Substitutions in an antibody Fv against Pectinatus deoxyadenosine/deoxycytidine kinase

The starting design is an antibody Fv that sits on a largely helical patch of Pectinatus deoxyadenosine/deoxycytidine kinase, mainly through its light chain. All structures and binding outcomes here are computed, and none is measured.

Target: MIITVVGICASGKSTLVKGLRNFGYDAHNIAQEHSCVQKLWQKNQPDLLILLDAQLVSVQKRRRPSWTQERIDIQHERLLNARENCNLYIQTDTLSIDQVLTKAIDYIKNYHIIAAN

Starting design: VH: DVQLQESGPSLVKPSQTLSLTCSVTGDSISRFFWSWIRKFPGNRLEYMGYVNPKGKTFYNPSLKSRISITRDTSKNQYYLDLNSVTTEDTATYYCANLTLDYWGQGTLVTVSA VL: DIVLTQSPATLSVTPGNSVSLSCRASQSIDYELHWYQQKSHESPRLLIKYVILKASGIPSRFSGSGSGTDFTLSINSVETEDFGMYFCQQDKTLPLTFGGGTKLEIK

This is the structural model for those sequences.
């Protein structure tokens, strides 16, 4: 099962991918937020697409203190197709690294149950 | 933001059916798996079963054909029926989601003549 | 069914000391082991998911370790609000099962 993680800068993509890999999942980060190619996330033909998001205040606090909402909006535009097609959307603003990883693993486990007849 | 609340009788006579309701607020029950768990005197916890978004169920084999879990999506409620109860079914009953991170506050049901 | 065996059954501790609670599974459950705290007249509270991942609002003094069949909940510098029952739970195989619990009490 191939899991692809996309999201805006500072939303926690690389941290989530590392955590999922440590639990034995085949997870990948794709830089959809930097690409004008709307379906870049399809490159590795994922079985699951996880979209991470954060609001400007969190982005500024985490990594990008000089960013404005305009930069966030540009990345959201590049993520529009991923947003419409993701299996799991996580707003990370108020969540710890552990909580984000827990939500992802819970969904992955239930995905197989939901997909079964 | 999701909250669960058990309701039903606190006293049931042996051989009767124990019937409980779980009321869910903060999300639609049609989207997720919903569970029943019970805690016996002496602190033993037993997972009873779930109902999934398609209305399919899993029941703990220890309960065999005595258990039924149903739902009413228009009321945002799901239900436990446990048939042919004995005093050994005296427990605190909890509703919860599948991943067991949201629990109701529990309701004590005593089975006694 | 997967049997989870918790030890000790009761653990008396002076606040400020550290403790370890054991959970042993009857067969491998990989990382699918979770920890709950339950105080008198309350519902269970999730502490740790998947062996090591803290739930919302759980103090840093709580940590988990282990894999496969042997798991540990550690509490560094126990506080008075920590006493109560502790349960492990597995969701590798249906039915979900719980350990028998460890009662943490003030010495």
């Amino acid at each position: 099962m191939i899991i692809t993680v996309v999201g805006i800068c500072a939303s926690g993509k690389s941290t989530l991918v590392k955590g999922l890999r440590n639990f034995g999942y085949d997870a990948h980060n794709i830089a959809q937020e930097h690409s004008c190619v709307q379906k870049l996330w399809q490159k590795n033909q994922p079985d699951l697409l996880i979209l991470l998001d954060a609001q400007l205040v969190s982005v500024q606090k985490r990594r990008r203190p000089s960013w404005t909402q305009e930069r966030i909006d540009i990345q959201h535009e590049r993520l529009l197709n991923a947003r419409e097609n993701c299996n799991l959307y996580i707003q990370t603003d108020t969540l710890s690294i552990d909580q984000v990883l827990t939500k992802a693993i819970d969904y992955i486990k239930n995905y197989h149950i939901i997909a079964a007849n | 933001d999701v909250q669960l609340q058990e309701s039903g009788p606190s006293l049931v006579k042996p051989s009767q059916t124990l019937s409980l309701t779980c009321s869910v607020t903060g999300d639609s029950i049609s989207r997720f798996f919903w569970s029943w768990i019970r805690k016996f005197p002496g602190n033993r916890l037993e997972y009873m079963g779930y109902v999934n978004p398609k209305g399919k169920t899993f029941y703990n084999p220890s309960l065999k054909s005595r258990i039924s879990i149903t739902r009413d999506t228009s009321k945002n409620q799901y239900y436990l029926d446990l048939n042919s109860v004995t005093t050994e079914d005296t427990a605190t009953y909890y509703c919860a989601n599948l991943t067991l991170d949201y629990w109701g506050q529990g309701t004590l049901v005593t089975v006694s003549a | 069914d997967i049997v989870l065996t918790q030890s000790p059954a009761t653990l008396s501790v002076t606040p400020g000391n550290s403790v370890s609670l054991s959970c042993r599974a009857s067969q491998s459950i990989d990382y699918e082991l979770h920890w709950y705290q339950q105080k008198s007249h309350e519902s269970p509270r999730l502490l740790i998911k998947y062996v090591i991942l803290k739930a919302s609002g759980i103090p840093s003094r709580f940590s988990g370790s282990g894999s496969g069949t042997d798991f540990t909940l550690s509490i560094n510098s126990v506080e008075t609000e920590d006493f109560g029952m502790y349960f492990c739970q597995q969701d590798k195989t249906l039915p979900l099962t719980f350990g028998g619990g460890t009662k943490l009490e003030i010495k």

Binder residues are marked heavy or light, unmarked residues are the target's, and numbering runs sequentially along each chain. Light CDR-L2 lies across F23 and the helix from D98 to K109, with light CDR-L1 and CDR-L3 alongside. The heavy chain touches D106 and I113. Each variant is built on and compared with the baseline, the best design so far.

1. Q: Light Y50 rests against F23, I105, D106 and K109 and hydrogen-bonds to D106, while light I52 touches F23. Would light Y50L+I52Y likely compromise the binder's hold? A: Yes, the predicted hold is far weaker. No reliable pose emerges, so contacts cannot explain the loss or divide it between the substitutions.

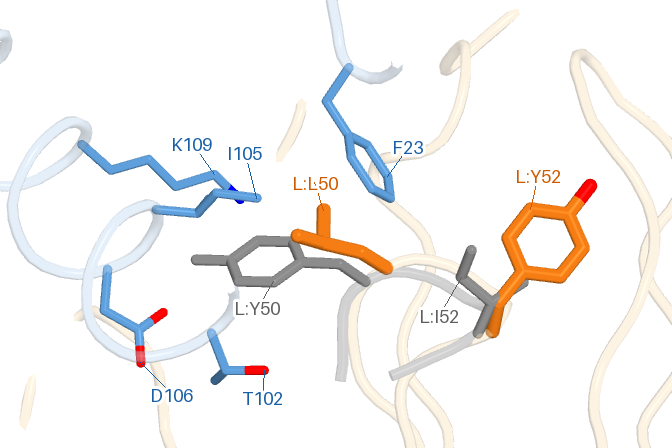
Light Y50L+I52Y near F23, I105, D106 and K109, with old side chains gray, new ones orange and target residues blue. Each close-up shows one of several predicted models, with close polar atoms joined by dashes; the text follows the consensus of the predictions, so the two can differ.

2. Q: Light Y50S alone replaces that same ring and its bond to D106. Could you check whether this makes a better binder than the baseline? A: It is predicted to be a far poorer one. Its placement is uncertain, but serine is probably too small to fill the space between F23 and the helix.

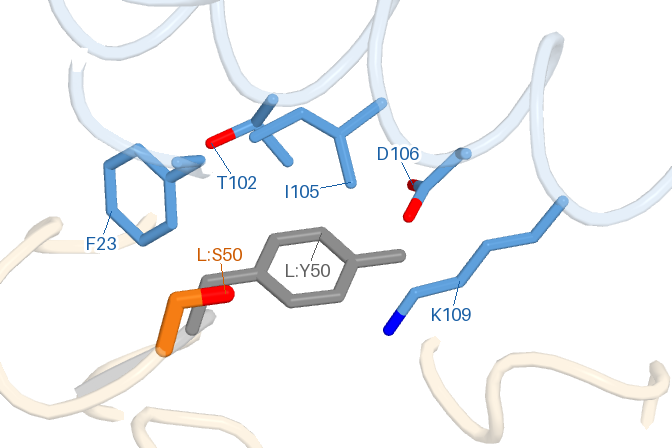
Light Y50S with F23, I105, D106 and K109.

3. Q: Light L94, in CDR-L3, has no steady target contact. Predict the consequence of light L94Y for engagement. A: Stronger engagement is predicted, and this variant becomes the baseline. The tyrosine just grazes I113. Its longer reach may help, though so faint a contact hardly explains the gain.

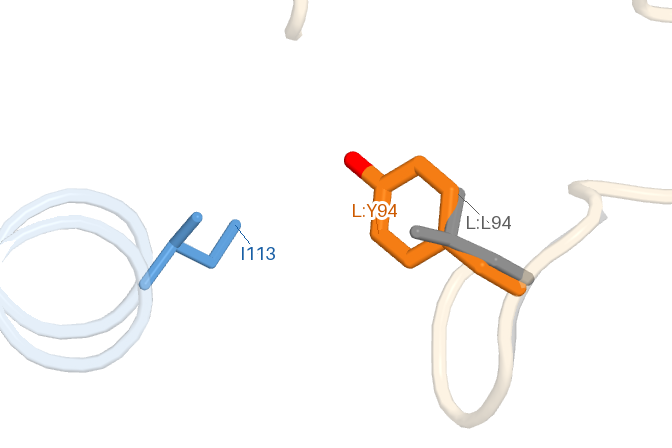
Light L94Y beside I113.

4. Q: Light E32 and light D91 both form salt bridges with K109, the latter adding a backbone hydrogen bond. Should I worry that light E32Y+D91E might wreck binding? A: No, predicted binding is about the same, and the baseline stays. Both bridges go, light E91 nears the like-charged D106, and light Y50 leaves K109. However, light Y32 lies against K109, the backbone bond survives, heavy Y50 meets I113 and heavy L98 meets N110. These changes may cancel out.

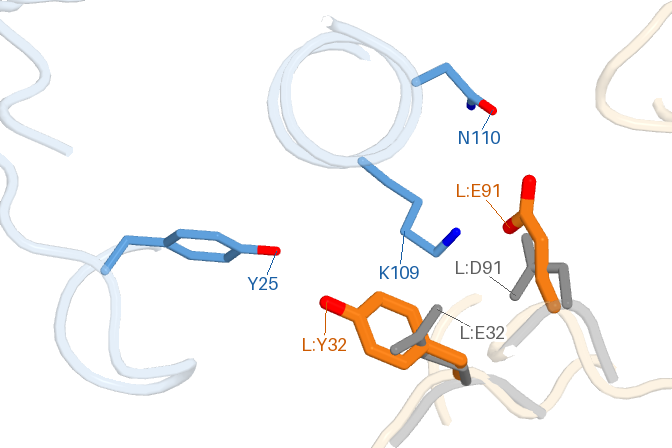
Light E32Y+D91E with Y25, K109 and N110.

5. Q: Light S56, in CDR-L2, only brushes Q99. Does the light S56N variant hold the target more tightly? A: Seemingly not; its modelled grip stays similar, and it is not kept. Asparagine meets Q99 more fully, while heavy Y50 reaches I113 and heavy L98 reaches N110. The extra contact apparently adds little.

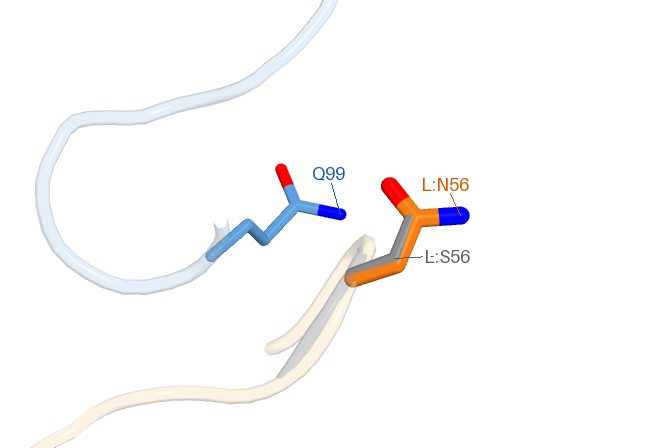
Light S56N beside Q99.

6. Q: Heavy T99, in CDR-H3, touches D106. Light K49, in the framework, touches T102 and forms a salt bridge with D106. Which direction does binding move with heavy T99Y + light K49H? A: Sharply downward, in the prediction. Heavy Y99 still touches D106 and light H49 still touches T102, but the bridge is gone. Mostly neutral histidine probably replaces lysine poorly, though the bulky tyrosine may share the blame.

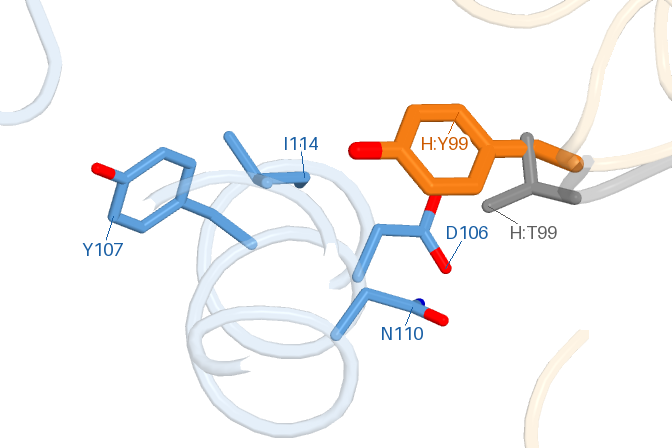
Heavy T99Y with D106, Y107, N110 and I114.

7. Q: Light K49 and light Y50 both bond to D106, and the ring also covers F23 and I105. Would light K49L+Y50T likely compromise the hold? A: Yes, a severe loss is expected. There is no dependable pose to inspect, but removing the charge and the ring together is a plausible cause.

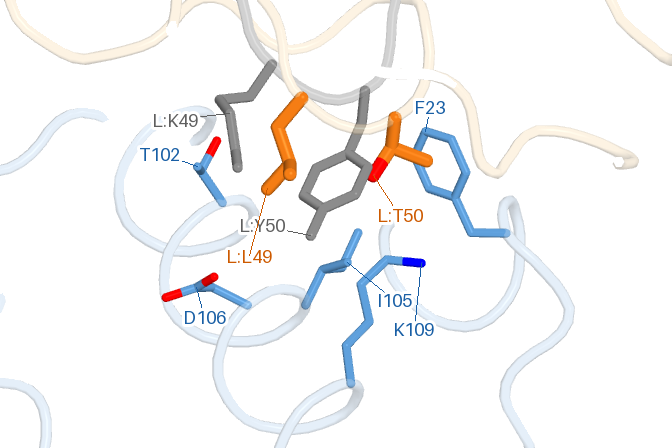
Light K49L+Y50T with F23, T102, I105, D106 and K109.

8. Q: Light Y50 spans F23, I105, D106 and K109. Could you help me judge whether light Y50R binds better than the baseline? A: It is computed to be a poorer binder. Arginine keeps contact with F23 and I105 and forms a salt bridge with D106, but sits near the positive K109, and light L53 loses T102. The bridge apparently cannot offset the repulsion and lost packing.

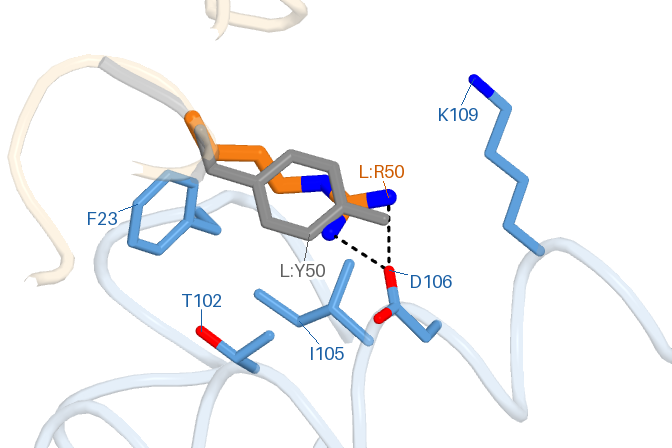
Light Y50R with F23, I105, D106 and K109.

9. Q: Light K49 leans on T102 and pairs with D106. Predict the consequence of light K49N for engagement. A: Weaker engagement is expected. Asparagine retains the T102 contact but loses the salt bridge, which suggests that lysine's charge and reach matter here.

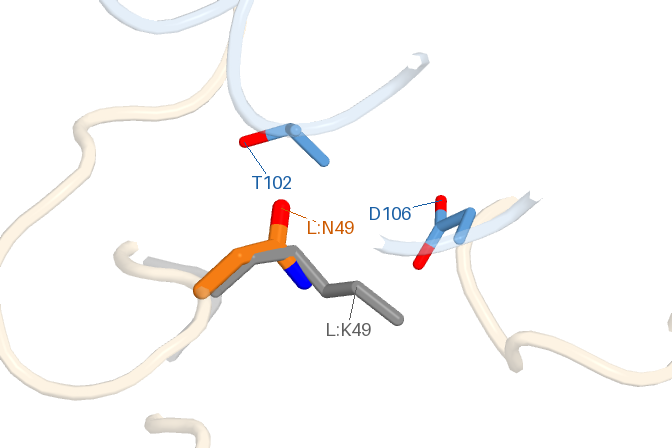
Light K49N with T102 and D106.

10. Q: Light Y50 and light I52 share F23, with the tyrosine also lying along the helix. Should I worry about light Y50S+I52N? A: Yes, binding is predicted to worsen greatly. No trustworthy pose results. As with light Y50S alone, lost hydrophobic packing is a likely cause, and asparagine offers no rescue.

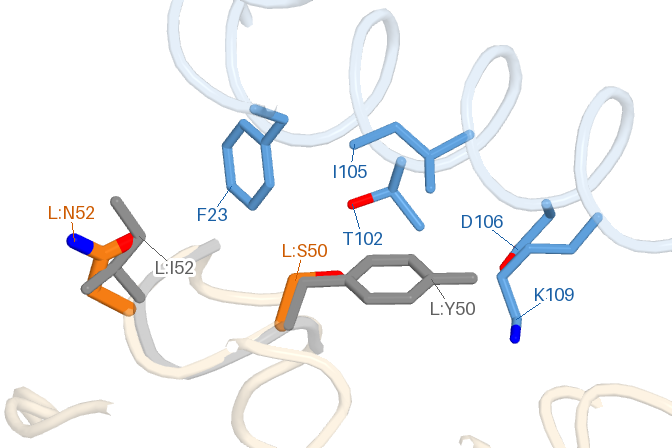
Light Y50S+I52N laid onto the baseline's pose, with F23, I105, D106 and K109.

11. Q: In CDR-L1, light Y31 touches F23 and Y25 and hydrogen-bonds to Y25, while light E32 pairs with K109. Does the light Y31R+E32D variant hold on more tightly? A: Seemingly yes; the predicted grip tightens, and both substitutions join light L94Y in the baseline. Light R31 keeps F23 and trades Y25 for a hydrogen bond to the N22 backbone. Light D32 preserves the salt bridge, and heavy L98 gains N110. Arginine is a good donor for a backbone carbonyl, but neither substitution can be credited alone.

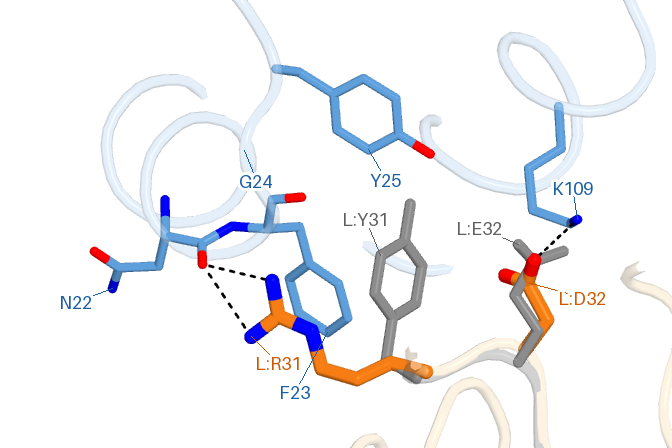
Light Y31R+E32D with N22, F23, Y25 and K109.

12. Q: Heavy Y50, in CDR-H2, now rests on I113, and heavy T99 on D106. Which direction does binding move with heavy Y50R+T99I? A: Downward, as modelled. Isoleucine keeps the D106 contact, but arginine only skims I113. Heavy L98 loses N110, light Y94 loses I113, and light D91 loses its backbone bond to K109. Thinner cover over the hydrophobic I113 may contribute, though either substitution could be responsible.

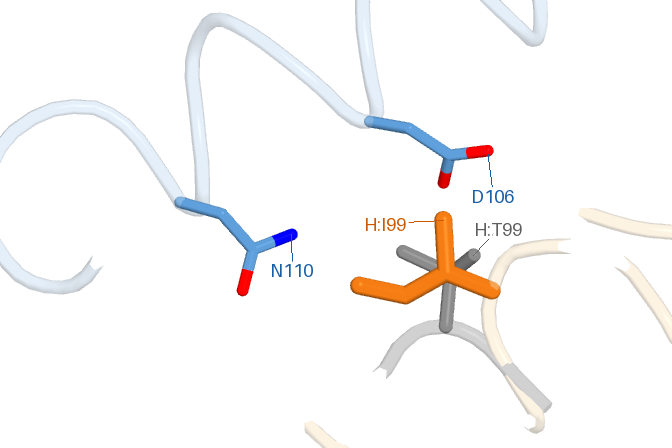
Heavy T99I with D106 and N110.

13. Q: Light Y50 hydrogen-bonds to D106 amid its ring contacts, and light S56 grazes Q99. Would light Y50F+S56V likely compromise the hold? A: Unlikely; the predicted hold stays about the same, and the baseline stands. Phenylalanine loses the hydrogen bond but keeps the ring contacts and adds T102, while valine settles against Q99. The ring seems to matter more than the hydroxyl, unless valine masks a loss.

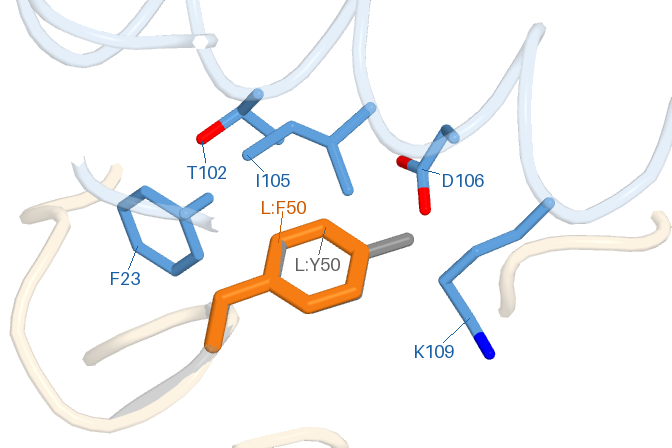
Light Y50F with F23, T102, I105, D106 and K109.

14. Q: Light D32 lies against K109 in a salt bridge. Could you check whether light D32H makes a better binder? A: It is predicted to be a poorer one. Histidine touches K109 without the bridge, and light D91 gains packing there. Lost charge pairing may be the cost, although light E32Y+D91E suggests that other contacts can make up for it.

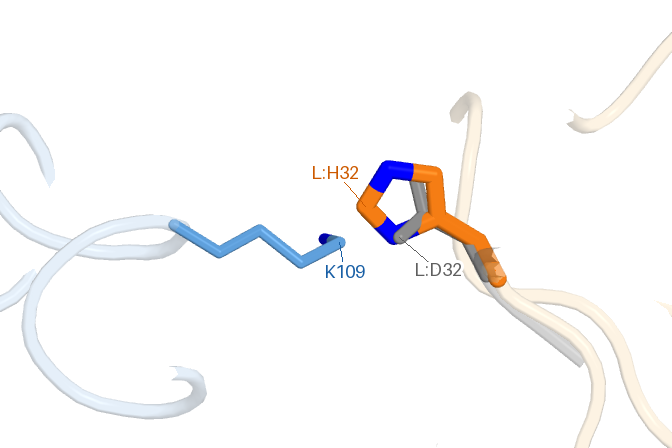
Light D32H beside K109.

15. Q: Light Y50 still contacts F23, I105, D106 and K109. Predict the consequence of light Y50Q for engagement. A: Much weaker engagement is predicted. Glutamine reaches only F23 and I105, light L53 loses T102, and light D91 loses its backbone bond to K109. A flexible, neutral side chain probably cannot stand in for the broad ring.

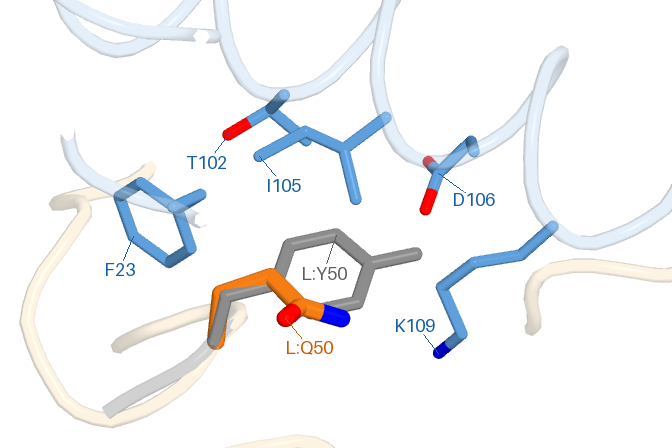
Light Y50Q with F23, I105, D106 and K109.

The best design overall carries light Y31R+E32D+L94Y. It is predicted to bind far better than the start, with a confidently modelled interface.

Final design: VH: DVQLQESGPSLVKPSQTLSLTCSVTGDSISRFFWSWIRKFPGNRLEYMGYVNPKGKTFYNPSLKSRISITRDTSKNQYYLDLNSVTTEDTATYYCANLTLDYWGQGTLVTVSA VL: DIVLTQSPATLSVTPGNSVSLSCRASQSIDRDLHWYQQKSHESPRLLIKYVILKASGIPSRFSGSGSGTDFTLSINSVETEDFGMYFCQQDKTYPLTFGGGTKLEIK

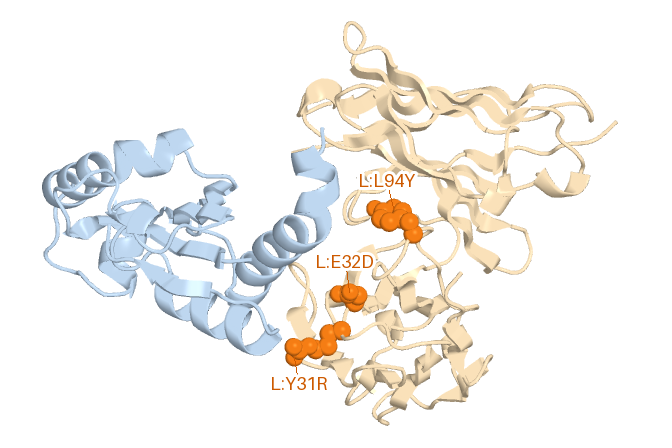
The final complex, with the target pale blue, the binder pale orange and light Y31R+E32D+L94Y as orange spheres.

The predictions favor, above all, an aromatic ring at light 50 against F23, I105, D106 and K109. Tyrosine serves, and apparently phenylalanine does too, with light I52 and light L53 adding hydrophobic contact on F23. They also favor lysine at light 49 to pair with D106, arginine at light 31 together with aspartate at light 32 to engage N22, F23 and K109, and tyrosine at light 94, which joins heavy F33 and heavy Y50 around I113. They argue against non-aromatic residues at light 50, removing the charge at light 49, histidine at light 32, and the heavy Y50R+T99I pair.